User: An arginine on a strand of my target, the invertebrate-type lysozyme of Ruditapes philippinarum, meets the first helix of an 87-residue minibinder.

Target: FAPGMVSQKCLLCMCKLESGGCKPIGCRMDVGSLSCGYFQIKQPYWIDCGKPGKDWKSCSNDINCSSKCVQQYMKRYATHYRCPLNCEGFAREHNGGPNGCHSSRTLKYWELLQKIPGCKGVKFS

Starting binder: QVPKVDFMKLLDWISAVFDAVFDTLTNDALSNKEKKSIALALLDYEESTLKNLLKNKEIFESEAQYIYIQLKVFNAQKLKKEVRKIQ

In silico complex, binder last:
Amino acid sequence: FAPGMVSQKCLLCMCKLESGGCKPIGCRMDVGSLSCGYFQIKQPYWIDCGKPGKDWKSCSNDINCSSKCVQQYMKRYATHYRCPLNCEGFAREHNGGPNGCHSSRTLKYWELLQKIPGCKGVKFS
Amino acid sequence: QVPKVDFMKLLDWISAVFDAVFDTLTNDALSNKEKKSIALALLDYEESTLKNLLKNKEIFESEAQYIYIQLKVFNAQKLKKEVRKIQ
């Protein structure tokens, strides 16, 4: 994965949860809009992370481009919304969007992420 | 020997159900009562189907697939709560 504020282990755990094992699963409808690729990135998220790569869908299905997008999104929004700068803060922000790291609606996402083998205790990375 | 679920087809089916829910909620030919009733029926069907699959962890190729489906059940439940608010 691309380097940045989010640890490689945290990115792997997020990737596994978002695509059912960290896979380039393409685009599928998720409540009114498409989510794409390894990290299930929506188009507004891709725009907000600085539009890396050729386009939204191809970037989302590329492991290096999509992880770069996550890193840039967290640099922009996790710091802005005063998220804890750890895997819990980043994962919940990814799931919930702006201010998602403070929303009770992202707690279940975080609970399920930690149940993935090798992801227990990932909070501290 | 337990046959594995075709995970990509399962994801396609989940996507198709969410697409049908969105088409229902944005269909100006439907009353709010009809939108609510049809959307809840679709989401109930999805939730029930996925919960039944989750009863047998062995049909999934990995724990990550199993947990992914648990997340989709939660998302369906969450969307049902929002749909119930329709007046």
């Amino acid at each position: 994965f691309a380097p940045g504020m989010v640890s490689q282990k945290c990115l792997l755990c997020m990737c596994k949860l978002e695509s059912g094992g960290c896979k380039p699963i393409g685009c599928r409808m998720d409540v009114g809009s498409l989510s794409c690729g390894y990290f299930q990135i929506k188009q507004p998220y891709w725009i907000d992370c600085g539009k890396p790569g050729k386009d939204w869908k191809s970037c989302s299905n590329d492991i290096n481009c999509s992880s770069k997008c996550v890193q840039q999104y967290m640099k922009r929004y996790a710091t802005h919304y005063r998220c804890p700068l750890n895997c819990e803060g980043f994962a919940r922000e990814h799931n919930g969007g702006p201010n998602g790291c403070h929303s009770s609606r992202t707690l279940k996402y975080w609970e399920l992420l930690q149940k993935i083998p090798g992801c227990k205790g990932v909070k501290f990375s | 020997q337990v046959p594995k679920v075709d995970f990509m087809k399962l994801l396609d089916w989940i996507s198709a159900v969410f697409d049908a829910v969105f088409d229902t909620l944005t269909n100006d030919a439907l009353s709010n009562k009809e939108k609510k009733s049809i959307a809840l029926a679709l989401l109930d069907y999805e939730e029930s189907t996925l919960k039944n699959l989750l009863k047998n962890k062995e049909i999934f190729e990995s724990e990550a697939q199993y947990i992914y489906i648990q997340l989709k059940v939660f998302n369906a439940q969450k969307l049902k709560k929002e749909v119930r608010k329709i007046q």

How do they fit together?

Reply: That is target Arg28, which forms a salt bridge with binder Asp12 and lies against Leu11 and Ser15. Ser15 also hydrogen-bonds to the backbone of target Met29. From binder helix 3, Ile67 and Leu71 cover a hydrophobic patch around target Leu112. All structures and binding changes here are computed by a model, not measured.

User: Compare each step with the template, the best design so far. Is predicted binding stronger or weaker with S15D and F22M?

Reply: Far weaker. Binder Asp15 gains a salt bridge to target Arg28 but loses the hydrogen bond to Met29, while binder Met22 gives up the phenylalanine's contact with target Gly32. Either substitution could be responsible, and neither is kept.

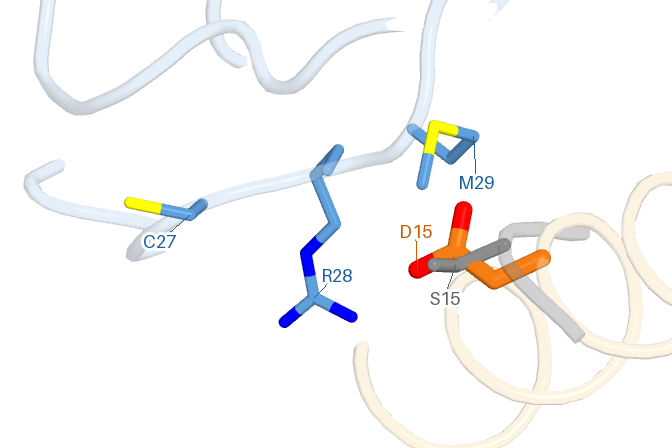
S15D is shown with the old side chain gray, the new one orange, and target Cys27, Arg28 and Met29 blue. Each close-up shows one of several predicted models, with close polar atoms joined by dashes; the text goes by what most predictions agree on, which may be fewer bonds.

User: Is modelled binding diminished with D12E and A64L?

Reply: Probably, so the template stays. Binder Leu64 reaches target Gly20 and Ile116, but Glu12 loses the salt bridge to target Arg28. The charge is conserved, so aspartate's shorter reach may suit that pairing.

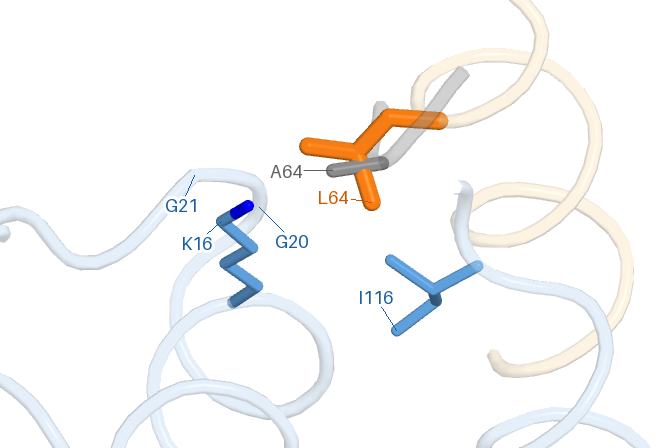
A64L is shown with target Lys16, Gly20, Gly21 and Ile116.

User: Characterise the predicted effect of F74H.

Reply: Neutral: binding is essentially unaltered. Either ring on binder helix 3 rests against target Lys108, which suggests that this contact tolerates some polarity. Phe74 stays.

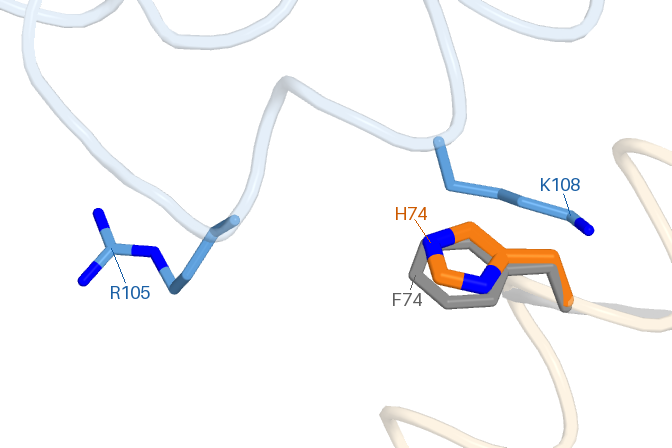
F74H is shown with target Arg105 and Lys108.

User: What happens to binding if we go with F18Q?

Reply: It is predicted to improve greatly. On helix 1, binder Phe18 touches target Val31, whereas Gln18 lies against Met29. A salt bridge also appears between binder Lys72 and target Asp30. A flexible, polar side chain may fit beside this strand better than a bulky ring. F18Q joins the template.

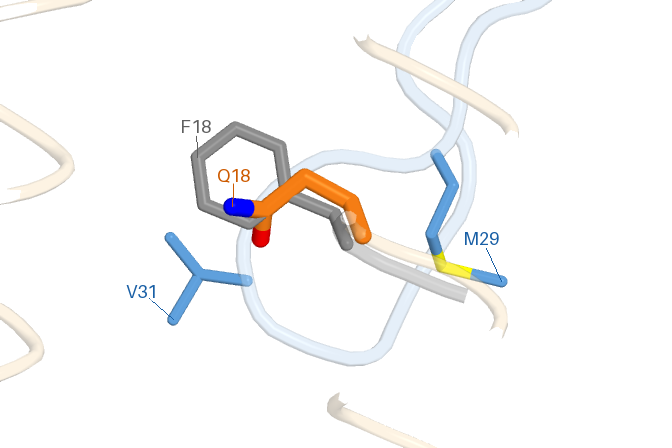
F18Q is shown with target Met29 and Val31.

User: Does S15E make this a weaker binder?

Reply: Yes, far weaker in the model. Binder Glu15 keeps the backbone hydrogen bond and adds a salt bridge to target Arg28. However, binder Gln18 leaves target Met29, and Lys72 parts from target Asp30. The longer side chain may disturb how its neighbours sit, so Ser15 stays.

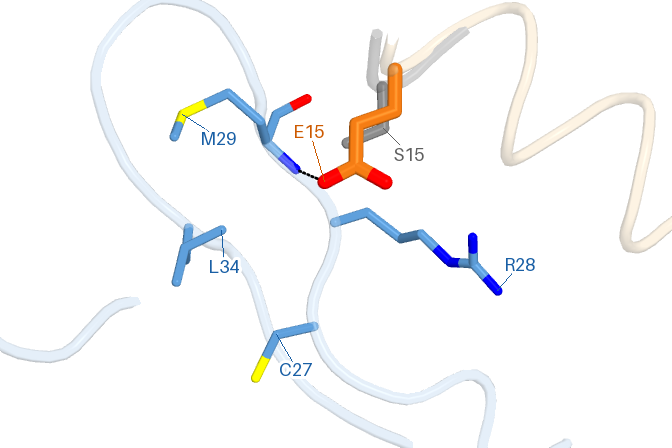
S15E is shown with target Cys27, Arg28, Met29 and Leu34.

User: Tell me whether S15D with Q65E gains or loses affinity.

Reply: Neither; predicted affinity is about level. Binder Asp15 pairs with target Arg28, this time retaining the bond to the Met29 backbone, and binder Glu65 on helix 3 pairs with target Lys23. Either feature might offset a cost of aspartate, but their effects cannot be separated. The template stands.

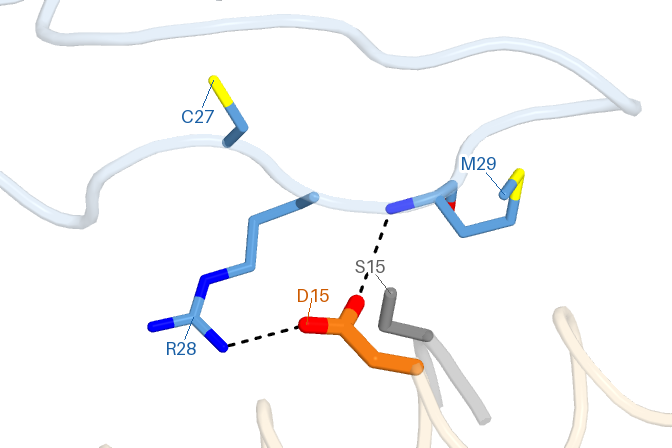
S15D is shown with target Cys27, Arg28 and Met29.

User: Pick the word for the S15Q variant's computed binding: stronger or weaker?

Reply: Weaker, by a wide margin. Binder Gln15 holds the hydrogen bond and presses against target Met29, while binder Gln18 and Asp19 both lose contact with that methionine. Since neutral glutamine fares like glutamate, length looks a likelier problem than charge. Serine remains.

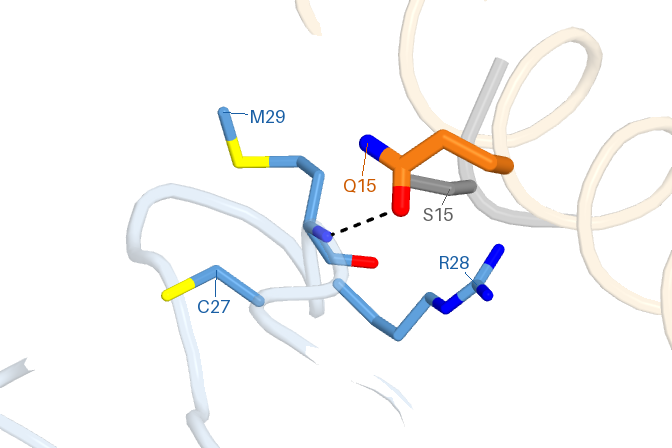
S15Q is shown with target Cys27, Arg28 and Met29.

User: Is binding diminished with Q18V and F22S?

Reply: Yes, it is predicted to fall. Binder Val18 touches target Met29 and Asp30, and binder Ser22 hydrogen-bonds to the target's Gly32 backbone, but the binder's Lys72 salt bridge disappears. Branched valine may crowd Asp30, or the missing ring may matter. Neither substitution is carried forward.

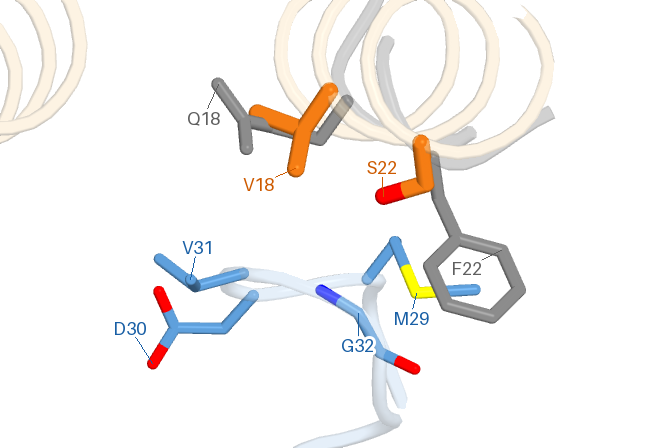
Q18V and F22S are shown with target Met29, Asp30, Val31 and Gly32.

User: How would you characterise the effect of D19K?

Reply: Mildly favourable: modelled binding improves slightly. Binder position 19, on helix 1, touches target Met29 before and after, so the contacts offer no explanation. Perhaps removing a negative charge near target Asp30 helps. D19K enters the template.

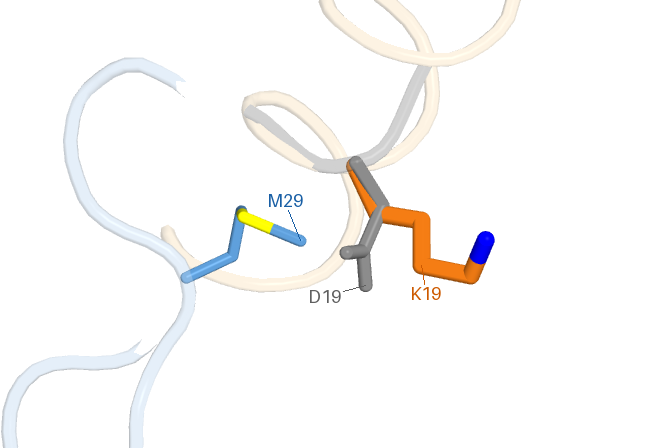
D19K is shown with target Met29.

User: What happens if we go with F74H on this template?

Reply: Nothing really; expected binding is roughly unchanged. Binder His74 again lies against target Lys108. Binder Lys78 gains a hydrogen bond to the backbone of target Arg105 but also nears its positive charge, and these effects may cancel. Phe74 is retained.

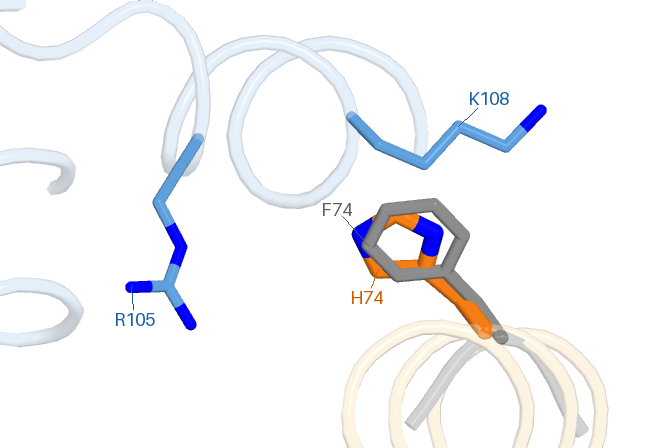
F74H is shown with target Arg105 and Lys108.

User: Does F22H weaken the binder?

Reply: No, predicted binding is about the same. Binder His22 covers target Gly32 as phenylalanine does. Glycine leaves the loop's backbone accessible, and either flat ring can plausibly rest on it. The template keeps Phe22.

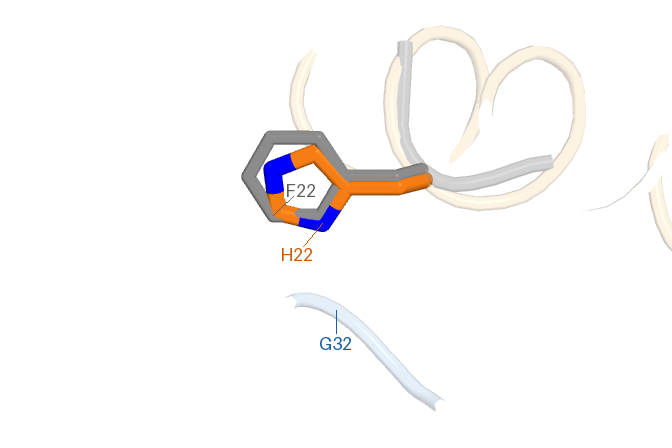
F22H is shown with target Gly32.

User: Tell me whether the F7S variant gains or loses affinity.

Reply: Neither; computed affinity hardly moves. Binder Phe7, early in helix 1, sits against target Gly20, while serine only grazes Lys23. Either the ring contributes little, or new contacts compensate, such as a salt bridge from binder Glu61 to target Lys23. F7S is not adopted.

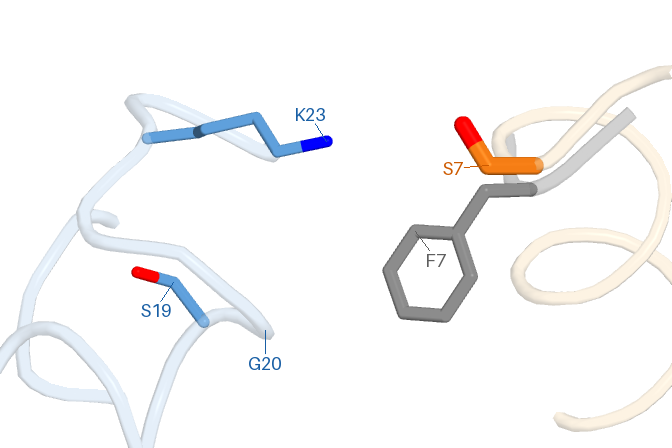
F7S is shown with target Ser19, Gly20 and Lys23.

User: Stronger or weaker with Q70M?

Reply: Neither; about equal in the model. Binder Met70 on helix 3 contacts target Leu112, just as glutamine does. Glutamine's methylene groups may already supply the nonpolar contact available there, and Gln70 stays.

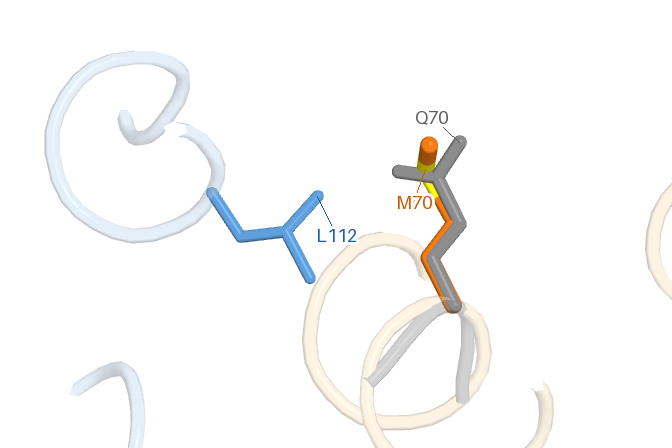
Q70M is shown with target Leu112.

User: Is predicted binding diminished with F7E and M8W?

Reply: No, it is much the same. Binder Glu7 trades contact with target Gly20 for a salt bridge to Lys23, and binder Trp8 spans target Ile25 and Arg28, where methionine meets only Ile25. Pairing charges means shedding some water, which may explain the lack of a net gain. The template is unchanged.

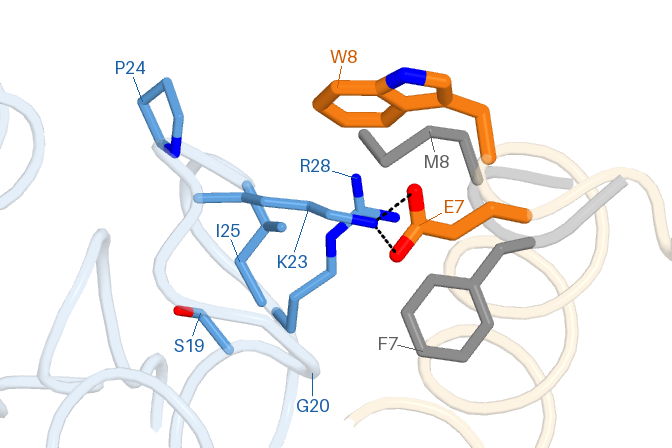
F7E and M8W are shown with target residues including Gly20, Lys23, Ile25 and Arg28.

User: Characterise the effect of K19Q with Y68H.

Reply: Favourable: predicted binding improves. Binder Gln19 maintains contact with target Met29. On helix 3, binder Tyr68 lies across target Glu18, Ser19 and Gly20, whereas histidine keeps Gly20 and hydrogen-bonds to the backbone of target Leu17. The smaller ring may position a polar group well at the end of that target helix, though neither substitution is tested alone. Both enter the template.

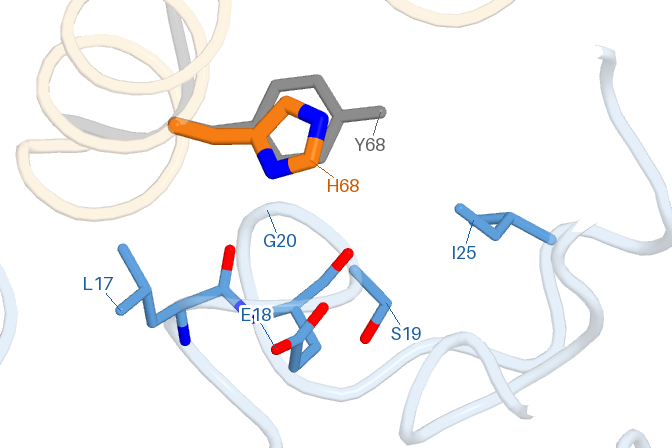
Y68H is shown with target Leu17, Glu18, Ser19, Gly20 and Ile25.

User: What happens to binding with E63D?

Reply: Very little, by prediction. Binder Asp63 on helix 3 touches target Pro117 as glutamate does, so this contact seems indifferent to the shortening. Glu63 stays.

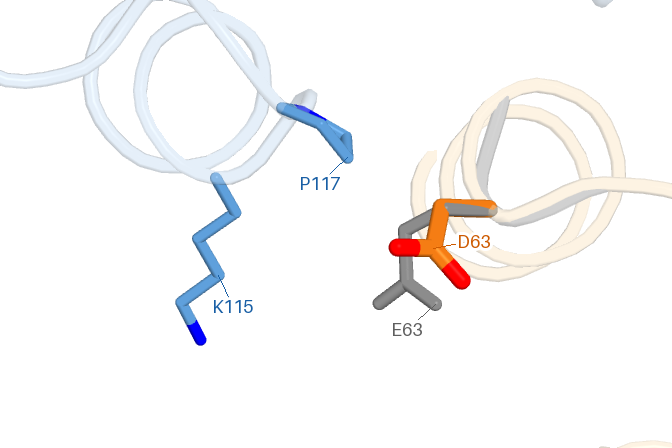
E63D is shown with target Lys115 and Pro117.

User: Which design ranks best overall?

Reply: The one carrying F18Q, D19Q and Y68H relative to the start. Its predicted binding is far better than the starting binder's, with a confidently modelled interface in which binder Gln18 also hydrogen-bonds to the backbone of target Val31.

Final binder: QVPKVDFMKLLDWISAVQQAVFDTLTNDALSNKEKKSIALALLDYEESTLKNLLKNKEIFESEAQYIHIQLKVFNAQKLKKEVRKIQ

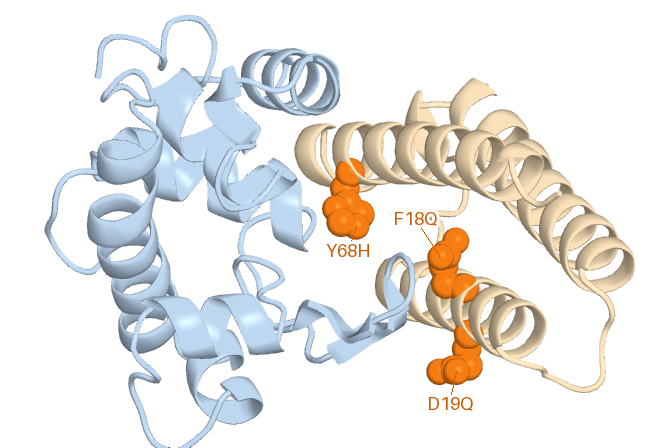
The whole final complex is shown with the target pale blue, the binder pale orange, and the side chains that differ from the start as orange spheres.

User: What does this target want from a binder?

Reply: Along the target strand from Arg28 to Asp30, the predictions favour polar side chains of particular sizes on helix 1: a small Ser15 bonding to the backbone, Gln18 beside target Met29, and probably Asp12 paired with target Arg28. Lysine slightly outranks aspartate at binder position 19, and glutamine there does better still when combined with His68.

On helix 3, the favoured design has His68 bonding to the target's Leu17 backbone and Lys72 pairing with target Asp30, while hydrophobic Ile67 and Leu71 cover the patch around target Leu112. Positions 67, 71 and 72 are never varied, so their roles rest on contacts alone. Binder positions 7, 8, 63, 70 and 74 tolerate the substitutions tried, and 22 accepts either phenylalanine or histidine.

The predictions argue against phenylalanine at 18, against long side chains at 15, and against adding a salt bridge at the expense of existing contacts along the strand.